Q: What surface of the target does this minibinder cover?

A: The target is the UPF0178 protein A3J97_05925 from Spirochaetota. The covered surface runs along a helical stretch, charged at one end and hydrophobic at the other, with polar residues nearby. Both the structures and the changes in binding come from a computer model, not from measurement.

Q: The target sequence is: MTIWIDADSLPREAKAIIGRRASRSSPAQPLQAVFVANRKILLPPGNKVSTLLVPPGEGNADERLLTEAKPGDMIITRDIPLASRAVAAGIMTLNDRGERWTADTVRERLSVRDHMAALREAGLAAGLDKARSYGSKETRAFADALDRAISTAMRGDVT

The 88-residue binder starts as: EELSEEEQEELDELLAKEFRKTFFKFLWAARKYVAARKNGAPPRIKRFYLNKIINYFHKLKKIYKKSPRMEYYYEIAEDVYNEIMKLQ

Co-folded model of the target and the binder:
Amino acid sequence: MTIWIDADSLPREAKAIIGRRASRSSPAQPLQAVFVANRKILLPPGNKVSTLLVPPGEGNADERLLTEAKPGDMIITRDIPLASRAVAAGIMTLNDRGERWTADTVRERLSVRDHMAALREAGLAAGLDKARSYGSKETRAFADALDRAISTAMRGDVT
Amino acid sequence: EELSEEEQEELDELLAKEFRKTFFKFLWAARKYVAARKNGAPPRIKRFYLNKIINYFHKLKKIYKKSPRMEYYYEIAEDVYNEIMKLQ
Repeated sequence: MTIWIDADSLPREAKAIIGRRASRSSPAQPLQAVFVANRKILLPPGNKVSTLLVPPGEGNADERLLTEAKPGDMIITRDIPLASRAVAAGIMTLNDRGERWTADTVRERLSVRDHMAALREAGLAAGLDKARSYGSKETRAFADALDRAISTAMRGDVT
Repeated sequence: EELSEEEQEELDELLAKEFRKTFFKFLWAARKYVAARKNGAPPRIKRFYLNKIINYFHKLKKIYKKSPRMEYYYEIAEDVYNEIMKLQ
């Protein structure tokens, strides 16, 4: 199984968790993590983790991720347009919190974005100027959710 | 009587669904209030939407206390609620 990562959309902590998870995978359940980025990124060393560089420019990473990922692989991204296309292509797709993207969650996140933009246009600055923290709680939750998603993908069934 | 893991998961899914419905009603009421305020609407109209904001936020808070799965949405609702209350 290959985990394809939209590296430019994810926190550094999430990328580190994915890299460590791939590096500690056993030969019985092998994982490869491929970080797709438009620039070099720092990753843990090892043959289970690699970077795939794409030219700078809008959509180049998205197109490469969608071209390279196969059924049974996983895509991890916070980018709503990429997540929408990946879900439509039937590829297991997670966000930066380890939650599975579905057609419904794509629509919800688009709706949240639109509501918050309208509130900002009307003069309410809530949430738009606040940086969301990605601390130890989010890191632990992501690691747990990632492990569950990998196990589900490797079994290939739902019981 | 204690819920099984499957029964607890079903309850949490139902609460998450109800939370999401209420969350978008809350955002809609917030948008209406802020627009009414910007356009100089009568105090009755502004008060109507403010009351909806308060009631929806209290419902979100109750659901979140029972099932704290919707943290992303709850943090947004809390930020919006606090900013609207500053306008008073």

What does R20K+Y72E do to it?

A: Binder R20, on helix 1, forms a salt bridge with target E108, while Y72, on helix 3, rests against target R109. The design ranks higher and becomes the parent for further substitutions. K20 keeps the bridge and E72 adds one to R109. That new charge pair plausibly helps, though neither substitution is tested alone.

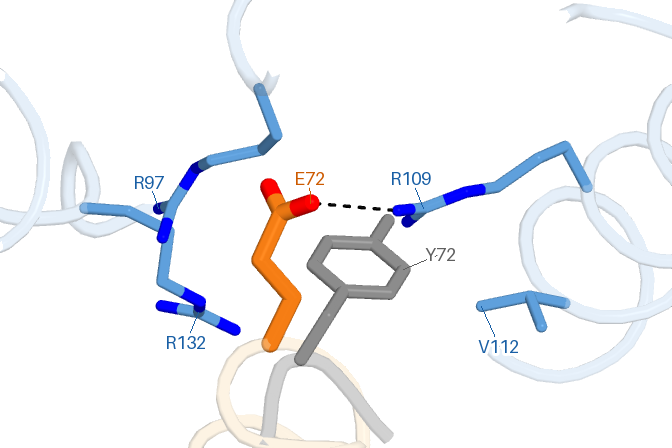
Y72E near target R97, R109, V112 and R132, with the old side chain gray, the new one orange and target residues blue. Only one of the repeated predictions is pictured each time, with dashes for its possible hydrogen bonds; the discussion ignores those that don't recur across predictions.

Q: What about E71K+Y73R, both on helix 3?

A: E71 lies near the like-charged target E138; Y73 hydrogen-bonds to target E108 and touches R109 and V112. Predicted binding is weaker, so the parent stays. K71 pairs with E138 and R73 with E108, but R73 gives up V112 and brings positive charge near R109, which may outweigh both bridges.

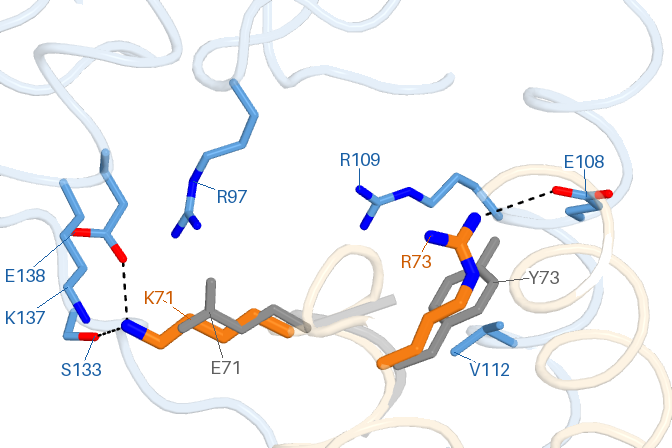
E71K+Y73R near target E108, R109, V112 and E138.

Q: And R31A+E83S?

A: On helix 1, R31 lies across target H115, A118 and L119; on helix 3, E83 touches target L124. This design underperforms in silico. S83 keeps L124 and hydrogen-bonds to the target's A126 backbone, but A31 only grazes L119. The lost coverage is a possible cause.

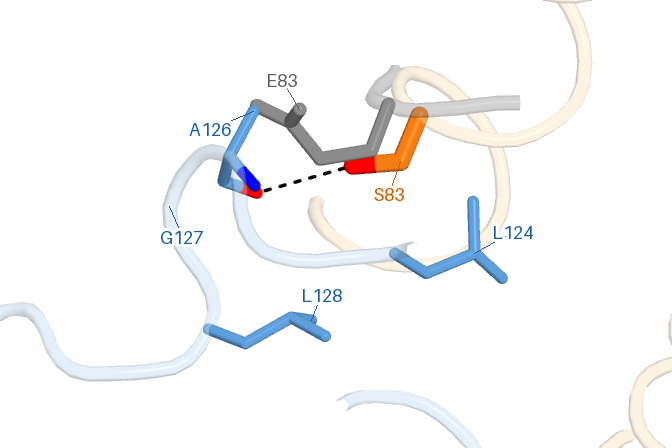
E83S near target L124, A126, G127 and L128.

Q: How does L27V+E75D+I84Y fare?

A: L27, on helix 1, meets target H115. On helix 3, E75 bridges to target R132 and I84 touches L124. It ranks far lower, and the model cannot place the binder reliably. Shortening two side chains while enlarging another could spoil the fit, but there are no dependable contacts to tell.

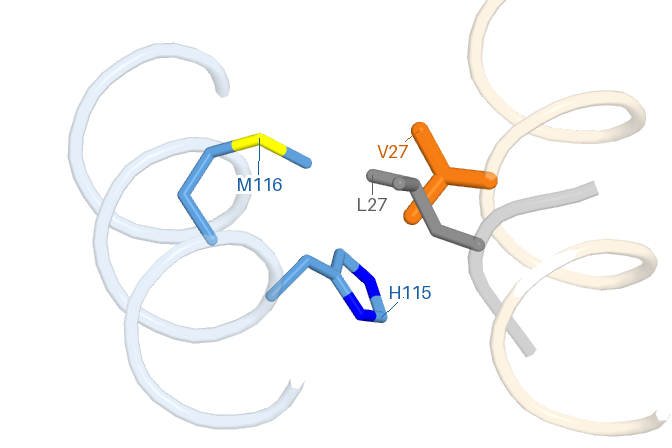
L27V near target H115 and M116.

Q: What happens with E1S+L14I+V34M?

A: Binder E1, in a loop, and L14, on helix 1, have no consistent partners; V34, also on helix 1, touches target L119 and A122. The ranking is about level, and the parent is kept. M34 also reaches target L124, while binder D79 loses its bridge to R132. These effects may be small or may cancel.

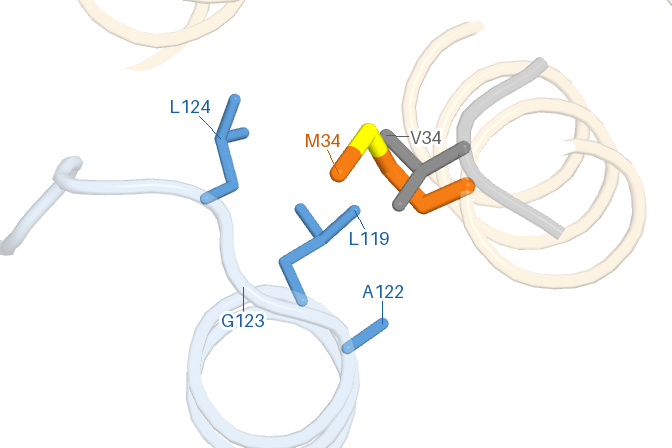
V34M near target L119, A122 and L124.

Q: And K20A+L27P+V80T?

A: K20 pairs with target E108, L27 contacts H115, and V80, on helix 3, sits against target M116 and L119. Predicted affinity is much lower, with no trustworthy binding arrangement. Proline may disrupt helix 1, though the lost charge and the hydroxyl in a hydrophobic spot could also contribute.

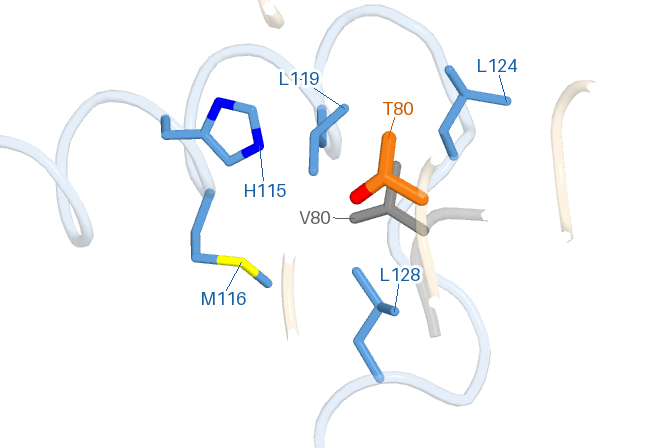
V80T near target M116, L119 and L124.

Q: What does R31M+V80E+E83T do?

A: R31 covers target H115, A118 and L119, V80 meets M116 and L119, and E83 touches L124. The design comes out far behind in the prediction. M31 keeps H115 and L119, but E80 and T83 only brush the target. A carboxylate facing the hydrophobic patch is the likeliest problem.

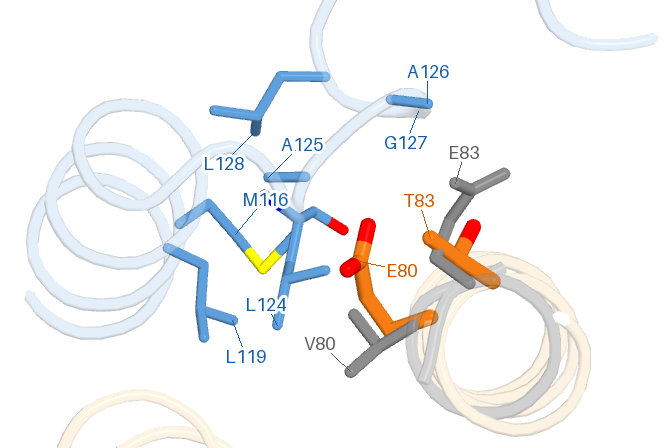
V80E+E83T near target M116, L119, L124 and A126.

Q: How about R31Q+V34A?

A: R31 spans target H115, A118 and L119, with V34 beside it on L119 and A122. Predicted binding is essentially unchanged, so the parent remains. Q31 holds H115 and A118, A34 touches L124, and binder K38 gains a hydrogen bond to the target's E121 backbone. Position 31 apparently can do without its charge in this combination.

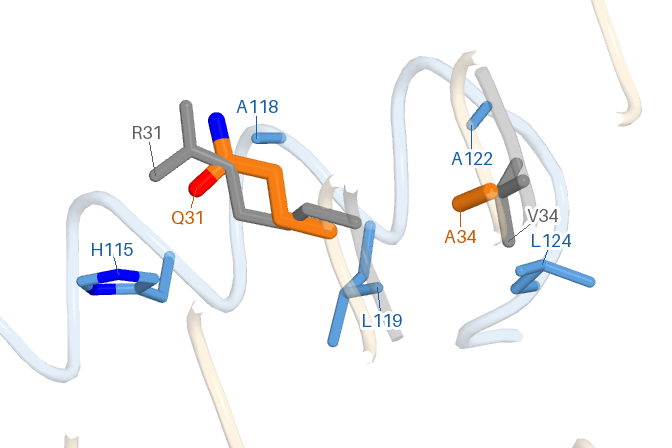
R31Q+V34A near target H115, A118, L119 and L124.

Q: And K20Q+E71K?

A: K20 bridges to target E108, and E71 sits near target E138. This one ranks lower. Q20 offers E108 a hydrogen bond in place of the salt bridge, while K71 pairs with E138. The neutral residue at 20 may be costly, but K71 appears in an earlier lower-ranked design too.

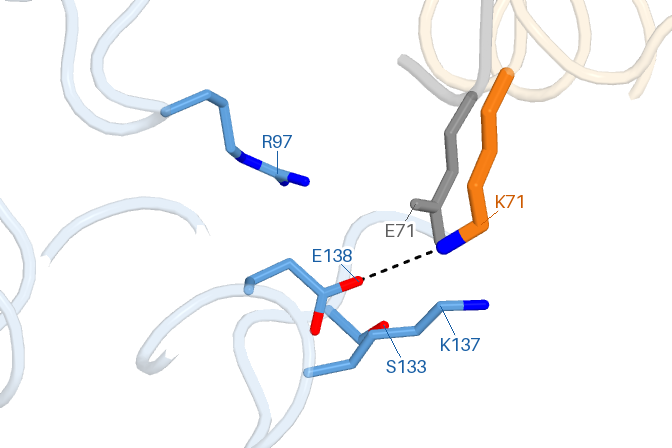
E71K near target S133, K137 and E138.

Q: What about E72R+E83R?

A: E72 pairs with target R109, and E83 touches L124. Predicted affinity is lower. R83 keeps L124, and R72 finds target D96 but sits close to R97 and R109. Repulsion from those arginines probably hurts, and binder D79 also loses its bridge to target R132.

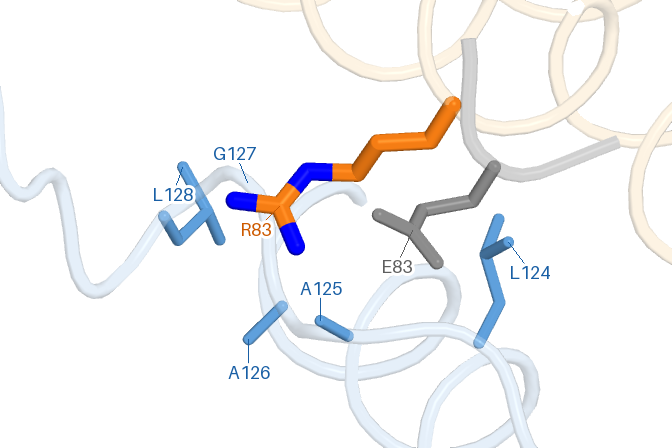
E83R near target L124, A125 and G127.

Q: How does P68N+R69N+Y73W fare?

A: P68 and R69, in the binder loop before helix 3, have no stable target partners. Y73 hydrogen-bonds to target E108 and touches R109 and V112. The design outperforms the parent in silico and replaces it. W73 keeps R109 and V112 while hydrogen-bonding to target E99. N68 stays clear, N69 skims E99 and A141, and binder E75 gains hydrogen bonds to target S133. The larger ring may fit better, although the altered loop could share the credit.

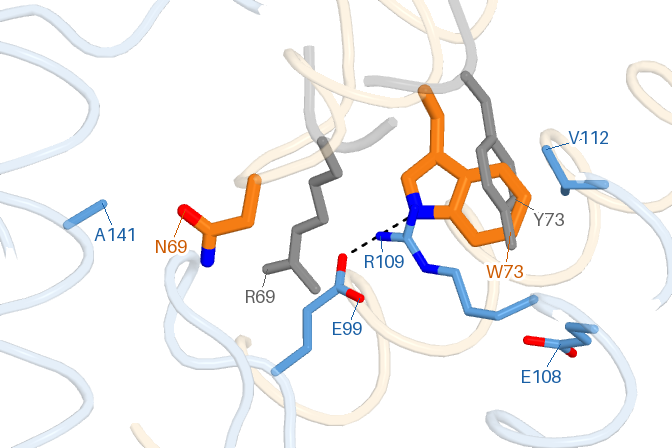
Y73W+R69N near target E99, R109, V112 and A141.

Q: And E71R+I76P?

A: E71 now bridges to target K137, and I76, on helix 3, lies against target M116 and R132. It comes out behind in the prediction. R71 switches to S133 and E138, while P76 loses M116. Proline probably strains the helix as well as removing hydrophobic contact.

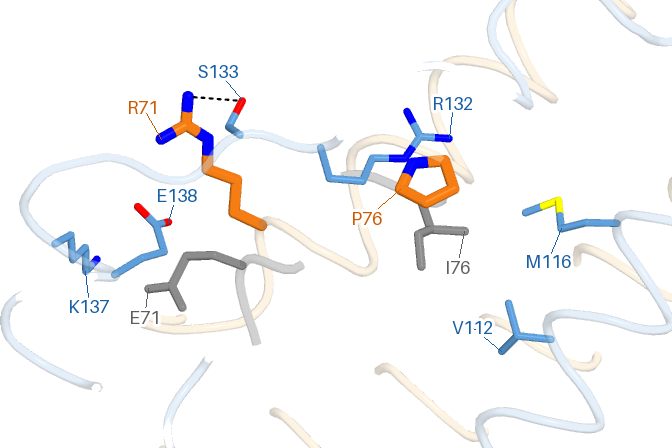
E71R+I76P near target M116, R132, S133, K137 and E138.

Q: What does K20E+F23G do?

A: On helix 1, K20 pairs with target E108 and F23 covers V112. Predicted binding is far weaker. E20 faces a like charge, and G23 makes no lasting contact. Repulsion, lost packing and glycine's poor helix propensity could all contribute.

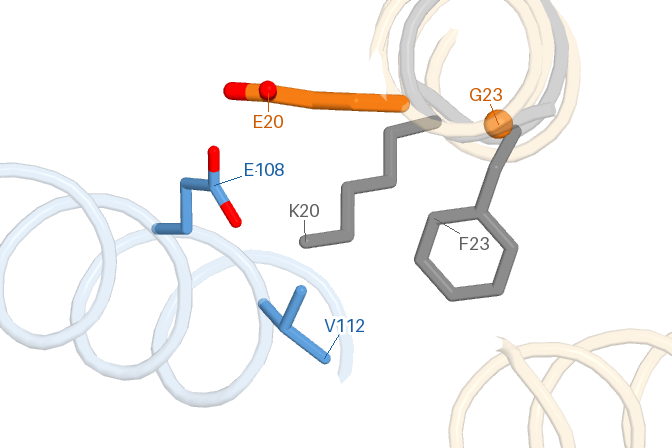
K20E+F23G near target E108 and V112.

Q: How about R31L+E71Y+E72D?

A: R31 hydrogen-bonds to target H115 and touches A118 and L119. E71 pairs with target K137, and E72 with R78 and R109. The design ranks lower. L31 loses H115, and Y71 trades K137 for R97, E138 and A141. D72 bridges to R97 and R109 but approaches the acidic E99. Any of these shifts might be responsible.

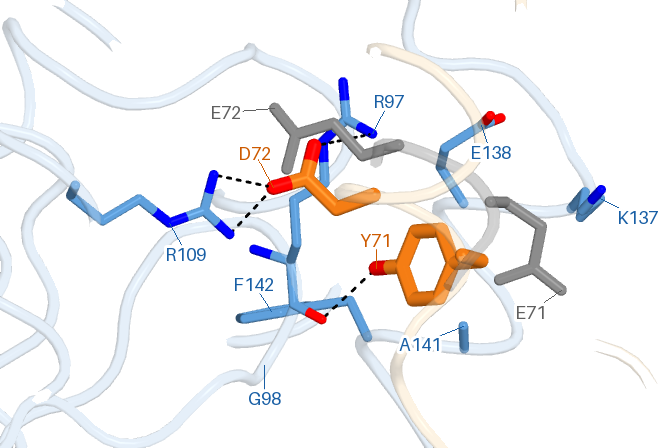
E71Y+E72D near target R97, R109, K137 and E138.

Q: And F24V+V80I?

A: F24, on helix 1, spreads over target E108, S111, V112 and H115; V80 meets M116 and L119. It underperforms in silico. I80 keeps both partners and adds L128, whereas V24 has no regular contact. Losing the broad ring is the more likely cause.

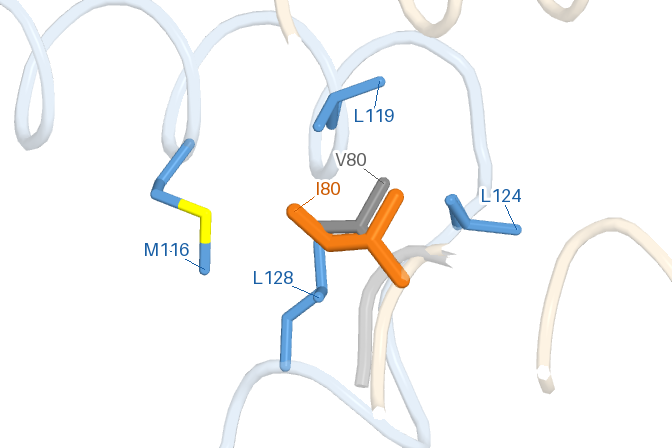
V80I near target M116, L119 and L128.

Q: What happens with V34M+E75W+L87F?

A: V34 touches target L119 and A122. E75 contacts R132 and hydrogen-bonds to S133, and L87, on helix 3, just reaches L124. Predicted affinity is lower. M34 and F87 both meet L124, but W75 merely rests on S133. Since V34M appears earlier in a level design, the lost hydrogen bonds at 75 are the stronger suspect.

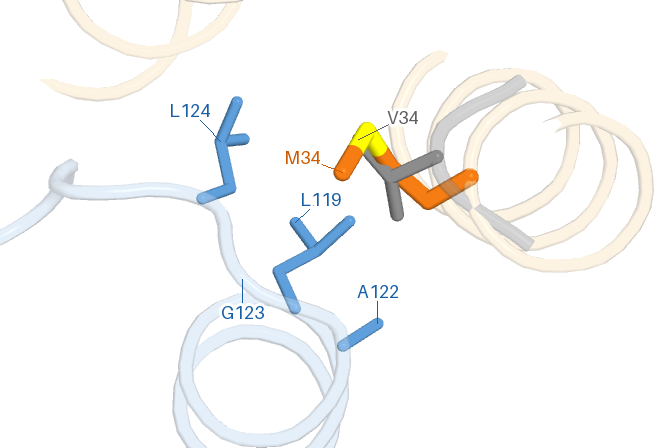
V34M near target L119, A122, G123 and L124.

Q: And F24M+I76L+D79L?

A: F24 covers target E108, S111, V112 and H115. On helix 3, I76 touches target M116 and R132, and D79 bridges to R132. The design comes out behind in the prediction. M24 loses H115, L76 keeps only M116, and L79 meets L128 instead. Giving up the hold on R132 probably matters, perhaps along with the ring.

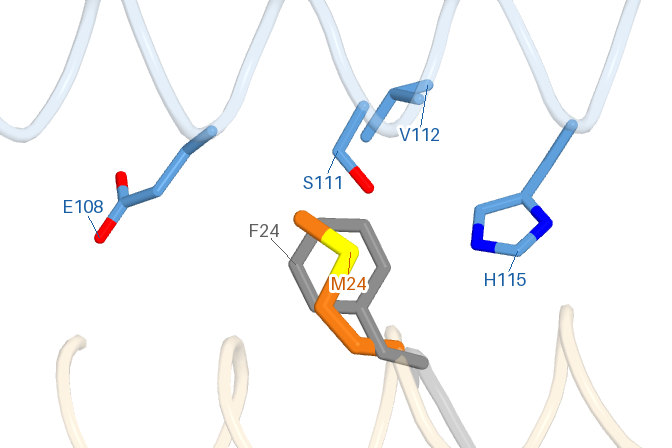
F24M near target E108, S111, V112 and H115.

Q: Which design is best overall?

A: The one carrying R20K+P68N+R69N+Y72E+Y73W. It ranks far higher than the start, and its interface is predicted with confidence.

Its sequence is: EELSEEEQEELDELLAKEFKKTFFKFLWAARKYVAARKNGAPPRIKRFYLNKIINYFHKLKKIYKKSNNMEEWYEIAEDVYNEIMKLQ

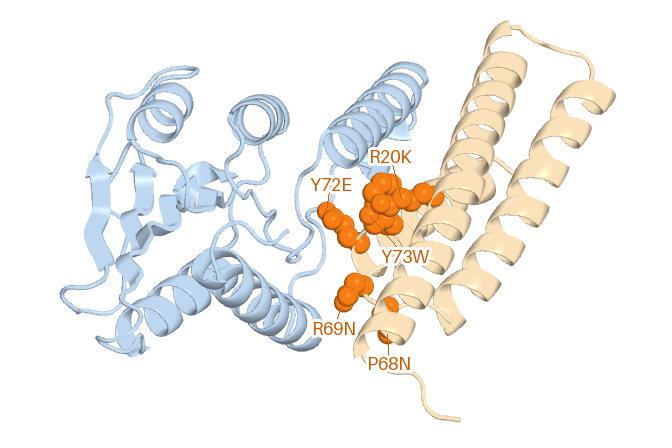
The final complex, target pale blue and binder pale orange, with side chains that differ from the start as orange spheres.

Q: What does this target want from a binder?

A: The predictions favor hydrophobic coverage bordered by matched charges, though combined substitutions leave individual contributions uncertain. Binder F23, F24 and L27 cover the target around V112 and H115, while I76, V80 and I84 follow M116, L119 and L124. A large aromatic at 73 suits target R109 and V112.

Around these, the favored binder has a positive residue at 20 for target E108, glutamate at 72 for R78 and R109, E75 for S133 and D79 for R132. No design replacing E71, the partner of target K137, ranks higher. Position 31 seems to suit a long polar side chain beside target H115, while 34 is more forgiving.

The predictions argue against proline or glycine within the contact helices, smaller residues in place of the aromatics, polar groups at 80, and reversed charges at 20 or 72.